Substitutions in an antibody Fv against ribosomal protein bS6

The target was small ribosomal subunit protein bS6 from Thermoactinomycetaceae.

Target sequence: MSKYEIMFIVRPNVEEEKLTDARNKIQDVINQRGGQITETNDMGRRRFAYVINHDQQKYHEGLYTVYQFETTDASTLTELDRVINIDDRIIRHLTINLDEK

Starting Fv, with heavy and light chains each numbered sequentially: VH: EVQLLESGGGLVQPGGSLRLSCAASGFDFSIYDMSWVRQAPGKGLEWVSSINQDGGETYYADSVKGRFTISRDNSKNTLYLQMNSLRAEDTAVYYCARDNAVLKGFPGFFTVWGQGTTVTVSS VL: QAVLTQPASLSASPGASASLTCTLRSGLSVDFVMIYWYQQKPGSPPQYLLRYLSDSYKQQGSGVPSRFSGSKDASANAGILLISGLQSEDEADYYCMIALDESNVFGGGTKLTVL

Structure prediction before any mutation:
Amino acid sequence: MSKYEIMFIVRPNVEEEKLTDARNKIQDVINQRGGQITETNDMGRRRFAYVINHDQQKYHEGLYTVYQFETTDASTLTELDRVINIDDRIIRHLTINLDEK
Amino acid sequence: EVQLLESGGGLVQPGGSLRLSCAASGFDFSIYDMSWVRQAPGKGLEWVSSINQDGGETYYADSVKGRFTISRDNSKNTLYLQMNSLRAEDTAVYYCARDNAVLKGFPGFFTVWGQGTTVTVSS
Amino acid sequence: QAVLTQPASLSASPGASASLTCTLRSGLSVDFVMIYWYQQKPGSPPQYLLRYLSDSYKQQGSGVPSRFSGSKDASANAGILLISGLQSEDEADYYCMIALDESNVFGGGTKLTVL
């Protein structure tokens, strides 16, 4: 069982329902592949250190969410990447393995 | 035991080429981004290049673009750096580093480092 | 202008505290960037110490003593590595690092001497 963290950023102007839907999509990928979310952190609206260009739009801020999760199935990581990359609401994501060894 | 081991350093004349290798063991190499970081004698750390887990995305410092090529062979658990058109300023210890980012967006979260291999570019 | 600026050297006494700064250039704000810190002892590769974005989003490296901590000084546009209760083994080079969109950037490093 390896420990991971995913941080993802949603466009600042999405409705609350669509933000919740994006969060649910990510949770579903983790849960459906036998993973378990161990911590959630809604960091809210935050400005970026630099401009994010996404779909020919410039973003100076976004809605940050961080999940920590565990899984034994590395295909979870690949599926997260695929699902996020096709979702127009998510402008950035980063997945980190929290195991230092 | 988690380990990275660099090889392929040596003495080379300006304009020459070298290929560095980094053998990984003790972890699932195929899910991690990997990087090369170098350190010139008596100087600080300089990021050189990074590659994502499947080799589909590569990034280079401006100082090495067009001369260096990063690659990986996940079936051999090995990271490579092909260095062409070498210059005196490329003289350094080259470290292989595992970035704990497991997809695009490498944050430089280097939790595992090799011991380095020395490249000397001198007439 | 360098992206990250660190003082070249710093000296402090055993048992005291050292505050190592990492200043971002104009156009980057320290408030919005994750700062990574690495320690390097002579003859050895660097080792990860910690990362800090905010008090609610930070992480200490495994086995790194709690006397090492990260913070930021927004008025100076700087990340800070604080080492309290200095010990002789803390004598080392310390590097800050940030990720930009397509690159990683290290500061020039600070040589900490514990007298």
């Amino acid at each position: 069982m390896s420990k991971y963290e995913i941080m993802f950023i949603v466009r600042p102007n999405v409705e609350e329902e669509k933000l919740t839907d994006a969060r649910n999509k990510i949770q579903d990928v983790i849960n459906q592949r036998g993973g378990q979310i161990t911590e959630t952190n809604d960091m809210g609206r935050r400005r970026f250190a630099y401009v994010i260009n996404h779909d020919q739009q410039k973003y100076h801020e976004g809605l940050y969410t961080v999940y920590q999760f565990e899984t034994t199935d590395a295909s979870t990581l690949t599926e997260l990447d695929r699902v996020i990359n096709i979702d127009d609401r998510i402008i950035r994501h980063l997945t980190i393995n929290l195991d230092e060894k | 035991e988690v380990q990275l081991l660099e090889s392929g350093g040596g003495l080379v004349q300006p304009g020459g080429s070298l290929r560095l290798s980094c053998a990984a063991s003790g972890f699932d190499f195929s899910i991690y981004d990997m990087s090369w970081v170098r350190q010139a004698p008596g100087k600080g750390l300089e990021w050189v290049s990074s590659i994502n887990q499947d080799g589909g995305e590569t990034y280079y410092a401006d100082s090495v673009k067009g001369r260096f090529t990063i690659s990986r062979d996940n079936s051999k658990n090995t990271l490579y750096l092909q260095m062409n058109s070498l210059r005196a300023e490329d003289t350094a210890v080259y470290y292989c580093a595992r970035d704990n980012a497991v997809l695009k967006g490498f944050p430089g979260f280097f939790t595992v480092w090799g011991q380095g291999t020395t490249v000397t570019v001198s007439s | 202008q360098a992206v990250l600026t660190q003082p070249a050297s710093l000296s402090a006494s055993p048992g005291a505290s050292a505050s190592l700064t990492c200043t971002l250039r104009s156009g980057l704000s320290v408030d919005f960037v994750m700062i990574y810190w690495y320690q390097q002892k002579p003859g050895s590769p660097p080792q990860y110490l910690l990362r800090y974005l905010s008090d609610s989003y930070k992480q200490q490296g495994s086995g790194v003593p709690s006397r090492f901590s990260g913070s930021k000084d927004a008025s100076a546009n700087a990340g800070i590595l604080l080492i309290s209760g200095l010990q002789s083994e803390d004598e080392a080079d310390y590097y800050c690092m940030i990720a930009l969109d397509e690159s990683n950037v290290f500061g020039g490093g600070t040589k900490l001497t514990v007298l």

All structures and effects on binding described here were computed, and none was measured.

1. Light S56K and Y57N altered CDR-L2, where the S56 backbone had hydrogen-bonded to target N41, and Y57 had hydrogen-bonded to target E5 while lying against E5, M43 and V66. The mutant greatly underperformed the starting design in silico, leaving that design as the running best. No reliable complex was predicted. Losing the tyrosine's ring and hydroxyl was a plausible cause, although the lysine may have contributed.

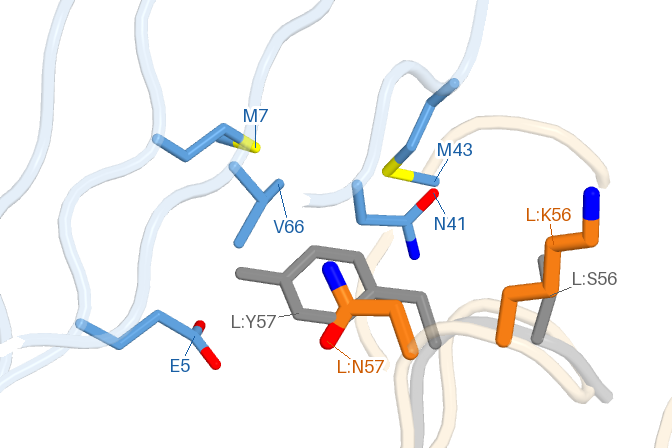
Light Y57N and S56K beside target E5, N41, M43 and V66, with old side chains gray, new ones orange and target residues blue. Each close-up shows one of several predicted models, with close polar atoms joined by dashes; the discussion ignores those that don't recur across predictions.

2. Light L28Q in CDR-L1 and light L100F in CDR-L3 replaced leucines that had only grazed target A49 and Y50, respectively. In silico the pair roughly matched the running best, and it was not kept. The glutamine made no lasting contact, the phenylalanine rested against target Y50, and light D101 lost its salt bridge to target R92. Gain and loss may have cancelled, or both may have mattered little.

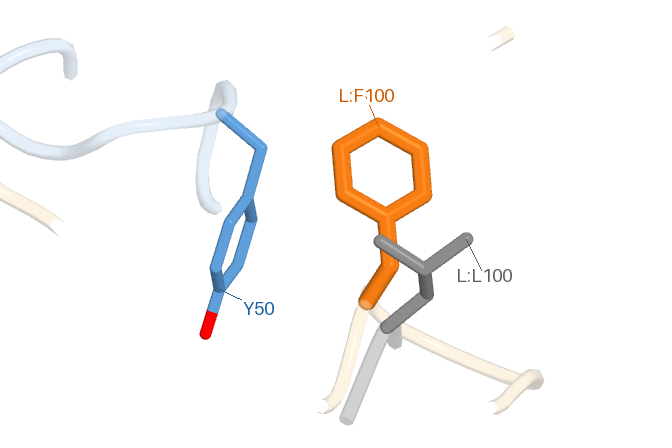
Light L100F beside target Y50.

3. Heavy L103G removed a CDR-H3 side chain that had leaned on L77 and D81 in a target helix, while light L100K replaced the leucine skimming target Y50. Predicted binding stayed about level, and the running best stood. Neither new residue held a steady contact. Light D101 lost target Y50 and R92, and light F32 lost target R47, but heavy V102 gained packing with target N97 and light Y57 with target M7. These gains may have offset the losses.

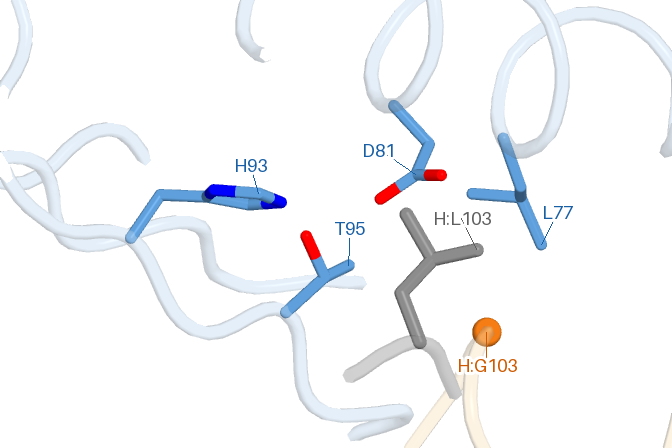
Heavy L103G with target L77, D81, H93 and T95.

4. Heavy V102P was combined with light S54T, at a CDR-L2 position without steady target contact. In CDR-H3, V102 had touched target Y4 and T95 and shared a backbone hydrogen bond with the latter, a strand residue. This mutant underperformed the running best by a wide margin in silico and could not be placed reliably on the target. Proline lacks an amide hydrogen and restricts the backbone, so it probably disrupted the strand pairing, though its effect was not isolated.

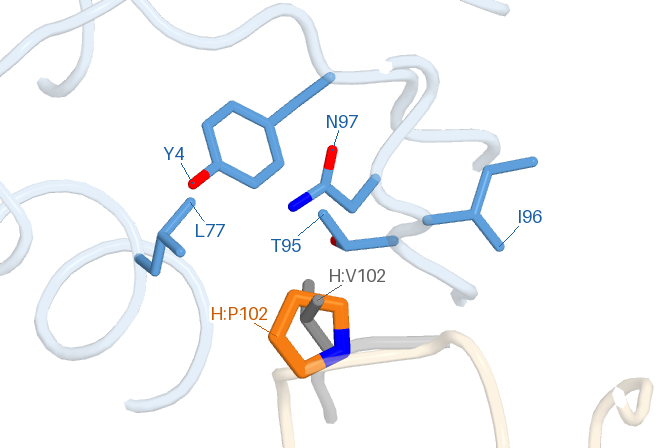
Heavy V102P among target Y4, L77, T95, I96 and N97.

5. Heavy G108E in CDR-H3 and light N104Y in CDR-L3 enlarged two residues that had made no consistent contact with the target. Together they severely underperformed the running best in silico. The prediction settled on no dependable binding mode. Lost direct contacts could not explain this, but either larger side chain might have crowded or reshaped the loops.

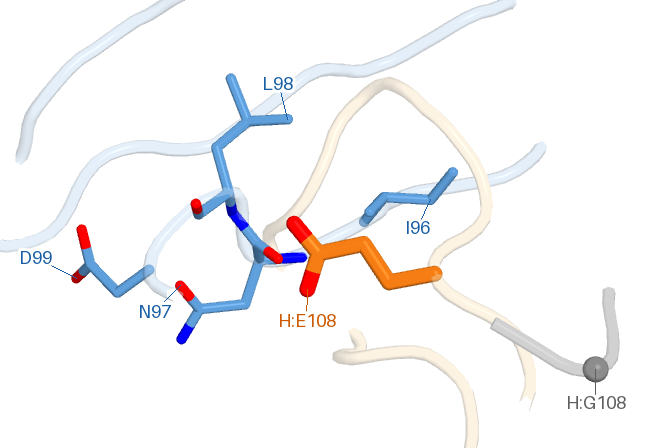
Heavy G108E, overlaid on the earlier design's pose, near target I96, N97, L98 and D99.

6. Light Y36M exchanged a CDR-L1 tyrosine that had not steadily touched the target. The mutant underperformed the running best in silico. Methionine made no lasting contact either, so the contacts left the result unexplained. The aromatic ring may have supported neighbouring loops from within the Fv.

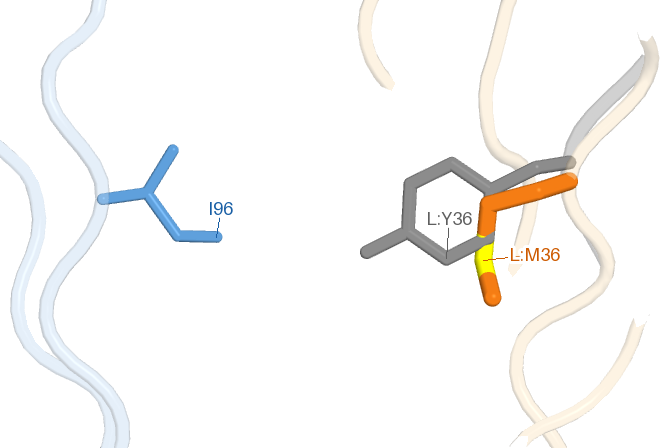
Light Y36M near target I96.

7. Light F32D put an acidic side chain in place of a CDR-L1 phenylalanine that had lain against target R47, F48 and A49. It outperformed the running best in silico and was carried forward. Aspartate touched the same residues, so the contacts alone did not account for the gain. A small, negatively charged group may have suited the surroundings of target R46 and R47 better than a hydrophobic ring, although no salt bridge appeared.

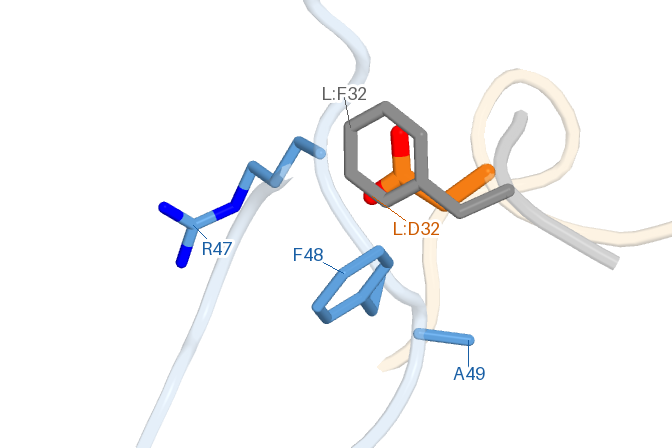
Light F32D beside target R47, F48 and A49.

8. Light R51Q neutralized a framework arginine that had formed a salt bridge with E5 on a target strand. Against the new running best, it underperformed sharply in silico. The shorter glutamine had no stable contact with the target. Because this substitution came alone, it suggested that a long, positive side chain reaching target E5 was a major support of predicted binding, even from outside the CDRs.

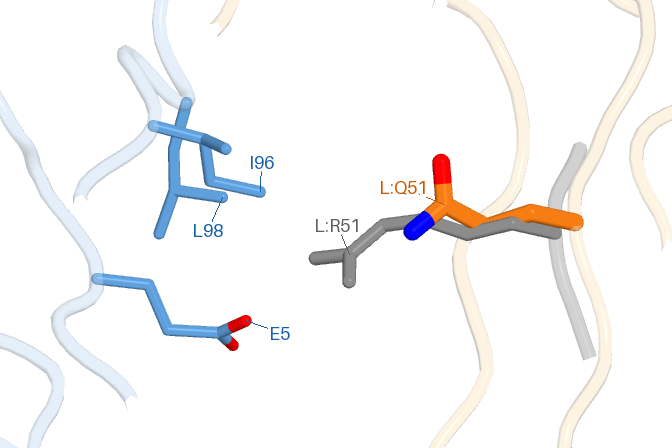
Light R51Q with target E5, I96 and L98.

9. Heavy L103R replaced the leucine against target L77 and D81, and light S56Y replaced the serine whose backbone bonded to target N41. The combination underperformed the running best in silico. Tyrosine preserved the backbone bond, whereas arginine left the helix for target L94. Heavy Q53 and A101 gained hydrogen bonds to target D81 and T95, respectively, and heavy N100 lost one to the target N97 backbone. CDR-H3 may have settled less favorably, but the bulky tyrosine could also have been responsible.

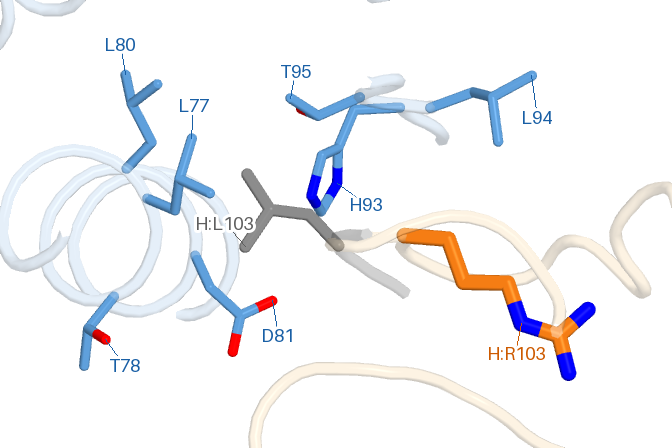
Heavy L103R among target L77, T78, D81, H93 and L94.

10. Heavy N100D charged a CDR-H3 residue that had hydrogen-bonded to the target N97 backbone through both main chain and side chain. Alongside it, light D32G removed the aspartate against target R47, F48 and A49. In silico the mutant greatly underperformed the running best. Heavy D100 only brushed target T95, I96 and N97, although light G32 made backbone hydrogen bonds and light D31 gained a salt bridge to target R46. Aspartate cannot donate a hydrogen bond as asparagine's amide does, which plausibly loosened CDR-H3, but neither substitution was tested alone.

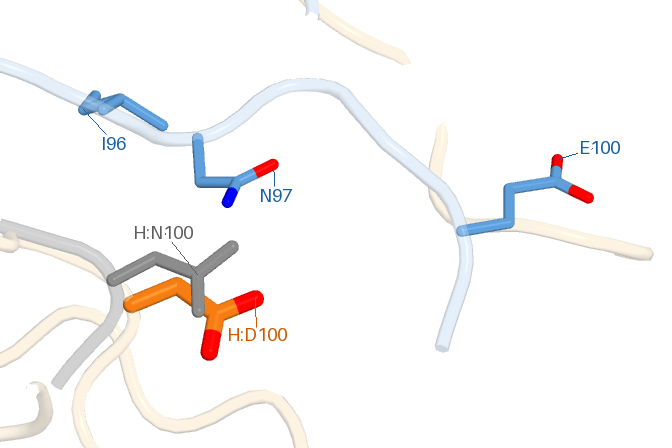
Heavy N100D beside target I96, N97 and E100.

11. Heavy K104S shortened a CDR-H3 lysine that had rested on target H93. This mutant outperformed the running best in silico and took its place. Serine packed against target L94 and hydrogen-bonded to the T95 backbone. Nearby, the heavy L103 backbone bonded to target H93, while heavy N100 and V102 gained packing with target N97 and Y4, respectively. A small hydroxyl-bearing side chain probably let the loop fit more closely along the strand.

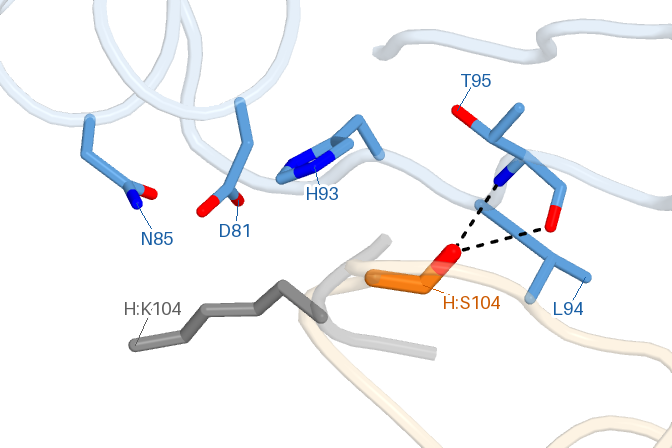
Heavy K104S with target D81, H93, L94 and T95.

12. Heavy R98Y placed an aromatic ring at the base of CDR-H3, where the arginine by then had only marginal contact with target E100. The substitution underperformed the running best drastically in silico, and no trustworthy complex emerged. So faint a contact hardly explained the loss. The arginine may instead have shaped the loop or complemented the acidic target D99 and E100 from a distance.

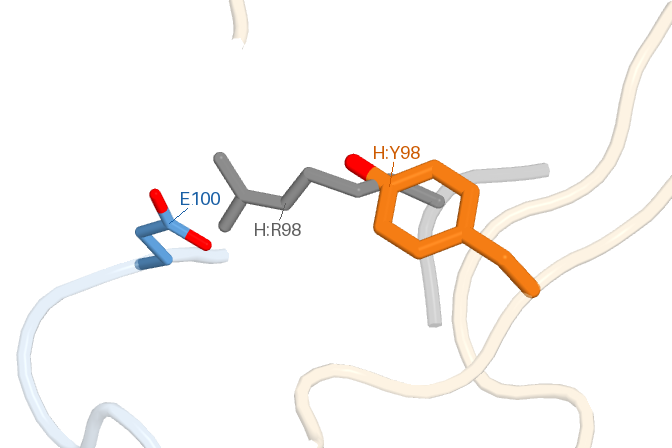
Heavy R98Y near target E100.

13. Heavy F106L and G108E both changed CDR-H3. The phenylalanine had nestled against target M7, R92, H93 and L94, and the glycine had just reached target L94. By a large margin, the pair underperformed the running best in silico, with no reliable placement on the target. Leucine may have filled the aromatic site poorly. However, G108E had also been present in mutant 5, making the glutamate a shared suspect.

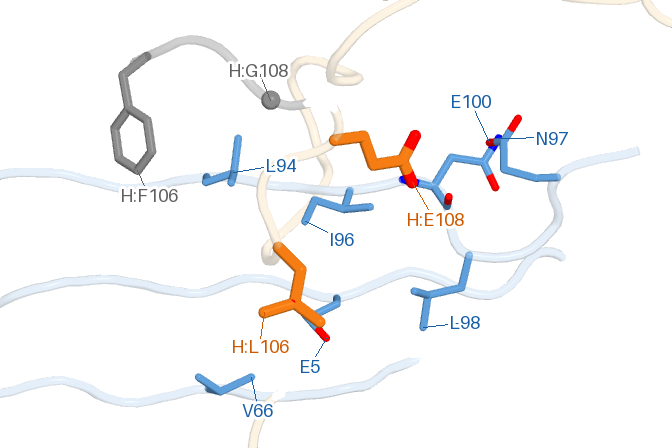
Heavy F106L and G108E, overlaid on the earlier design's pose, with target E5, V66, L94 and I96.

14. Heavy T111Y enlarged a CDR-H3 threonine that had sat against target E100. The mutant performed about as well as the running best in silico and was not adopted. Tyrosine kept that packing and added a hydrogen bond to the glutamate, while heavy N100 lost packing with target I96 and N97. The new bond may have been worth little in competition with water, or been offset by the other changes.

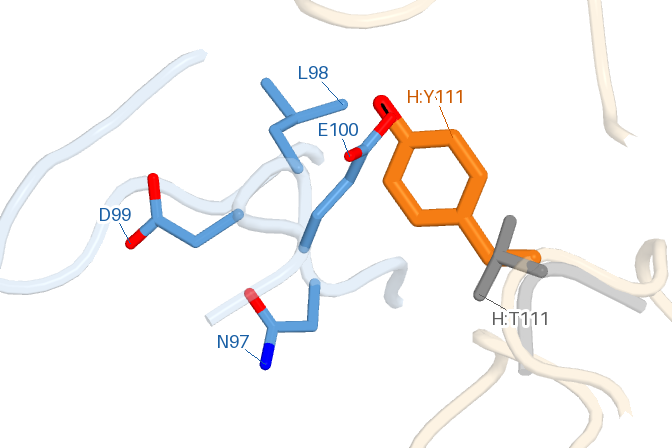
Heavy T111Y beside target N97, L98, D99 and E100.

15. Heavy G108D, made alone, replaced the glycine that had lightly touched target L94. In silico it severely underperformed the running best, and no convincing bound arrangement was found. Together with both mutants carrying G108E, this suggested that the position could not accept an acidic side chain. Limited space, a backbone shape requiring glycine, or repulsion by nearby target carboxylates could each have been the reason.

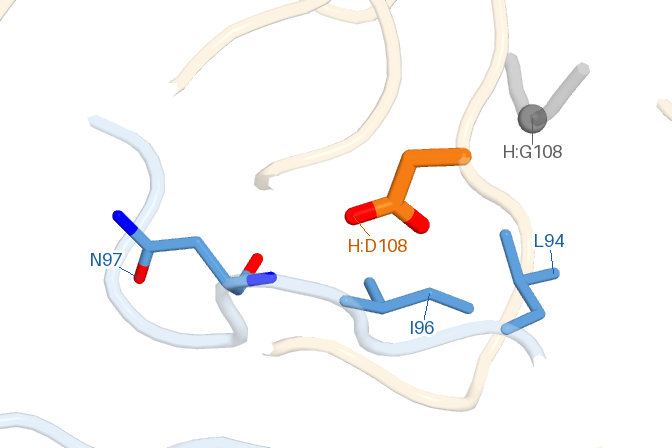
Heavy G108D, overlaid on the earlier design's pose, near target L94, I96 and N97.

16. Light D101W replaced a CDR-L3 aspartate that had touched target Y50 and formed a salt bridge with target R92. The mutant underperformed the running best in silico. Tryptophan lay against target Y50 and I52, but the salt bridge disappeared, as did the heavy G105 backbone bond to target H93 and heavy F106 packing with target M7 and H93. Since mutants 2 and 3 had lost the same bridge at no evident cost, the disturbance of CDR-H3 was perhaps the greater problem.

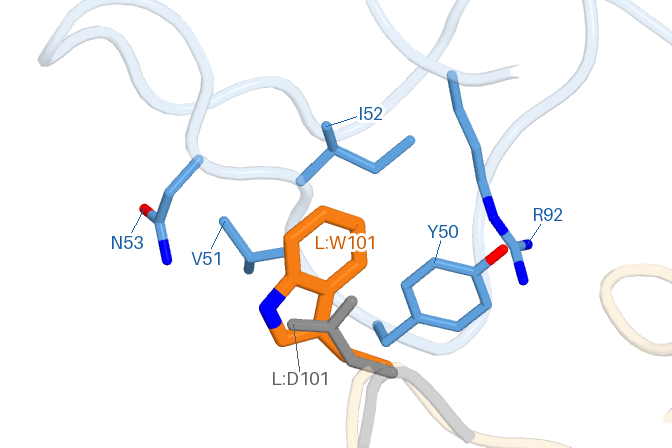
Light D101W among target Y50, V51, I52 and R92.

17. Heavy L103S was paired with light D101I. The leucine had covered target L77, T78 and D81 and bonded through its backbone to H93, while the aspartate had engaged target Y50 and R92. This pair underperformed the running best in silico. Serine touched target T95 instead of the helix, and isoleucine met target Y50 and R92 without a salt bridge. Heavy N100 and S104 lost packing along the strand, despite some new contacts nearby. Either substitution might have unsettled CDR-H3.

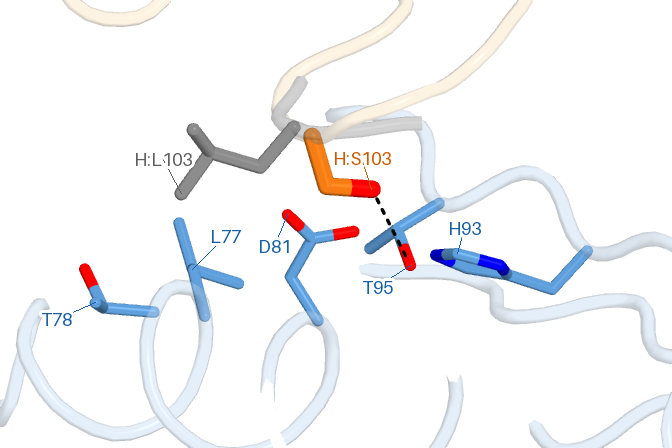
Heavy L103S with target L77, T78, D81 and T95.

18. Heavy P107Q and T111G changed a CDR-H3 proline that had grazed target L94 and the threonine against target E100. The mutant outperformed the running best in silico, and both substitutions were kept. Glutamine hydrogen-bonded to target Y50 and packed against L94, while glycine scarcely reached target E100. Heavy S104, heavy F109 and light Q59 gained packing with target H93, E100 and L98, respectively, as heavy N100 and V102 lost some. The new bond and a more flexible loop may both have helped, but their contributions were not separated.

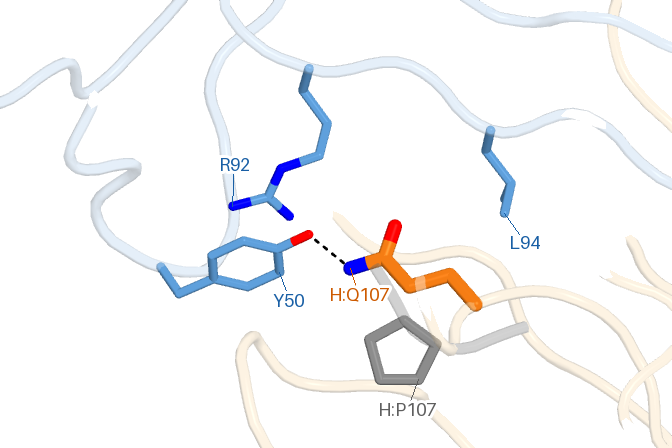
Heavy P107Q beside target Y50, R92 and L94.

The best design overall carried light F32D with heavy K104S, P107Q and T111G. It far outperformed the starting design in silico, and its interface was predicted with confidence.

Final sequence: VH: EVQLLESGGGLVQPGGSLRLSCAASGFDFSIYDMSWVRQAPGKGLEWVSSINQDGGETYYADSVKGRFTISRDNSKNTLYLQMNSLRAEDTAVYYCARDNAVLSGFQGFFGVWGQGTTVTVSS VL: QAVLTQPASLSASPGASASLTCTLRSGLSVDDVMIYWYQQKPGSPPQYLLRYLSDSYKQQGSGVPSRFSGSKDASANAGILLISGLQSEDEADYYCMIALDESNVFGGGTKLTVL

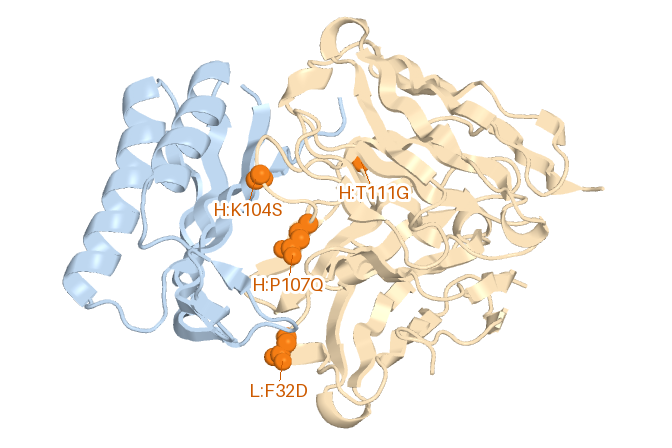
The whole final complex, with the target pale blue, the Fv pale orange and side chains that differ from the start as orange spheres.

The predictions favored a binder that laid CDR-H3 along the target strand from H93 to N97. Heavy N100 and V102 supplied backbone pairing with target N97 and T95, and the asparagine amide and a small serine at heavy 104 added bonds to the target backbone. Around them, hydrophobic heavy F109 covered target I96 and L98, and heavy L103 met the helix, although one mutant lost that leucine without net cost. Glutamine at heavy 107, reaching target Y50, was favored in combination with glycine at heavy 111.

On the light chain, the predictions favored positive R51 opposite target E5, with aromatic Y57 bonding to the same glutamate and covering target M7, M43 and V66. Aspartate was preferred to a large aromatic residue at both light 32, near target R47, and light 101, opposite target R92.

The single substitutions argued against neutralizing light R51, placing an acid at heavy G108, or assuming that residues with little target contact, such as heavy R98 and light Y36, were free to change. With less certainty, the paired substitutions argued against proline at heavy 102, aspartate at heavy 100, and removing the rings of heavy F106 or light Y57.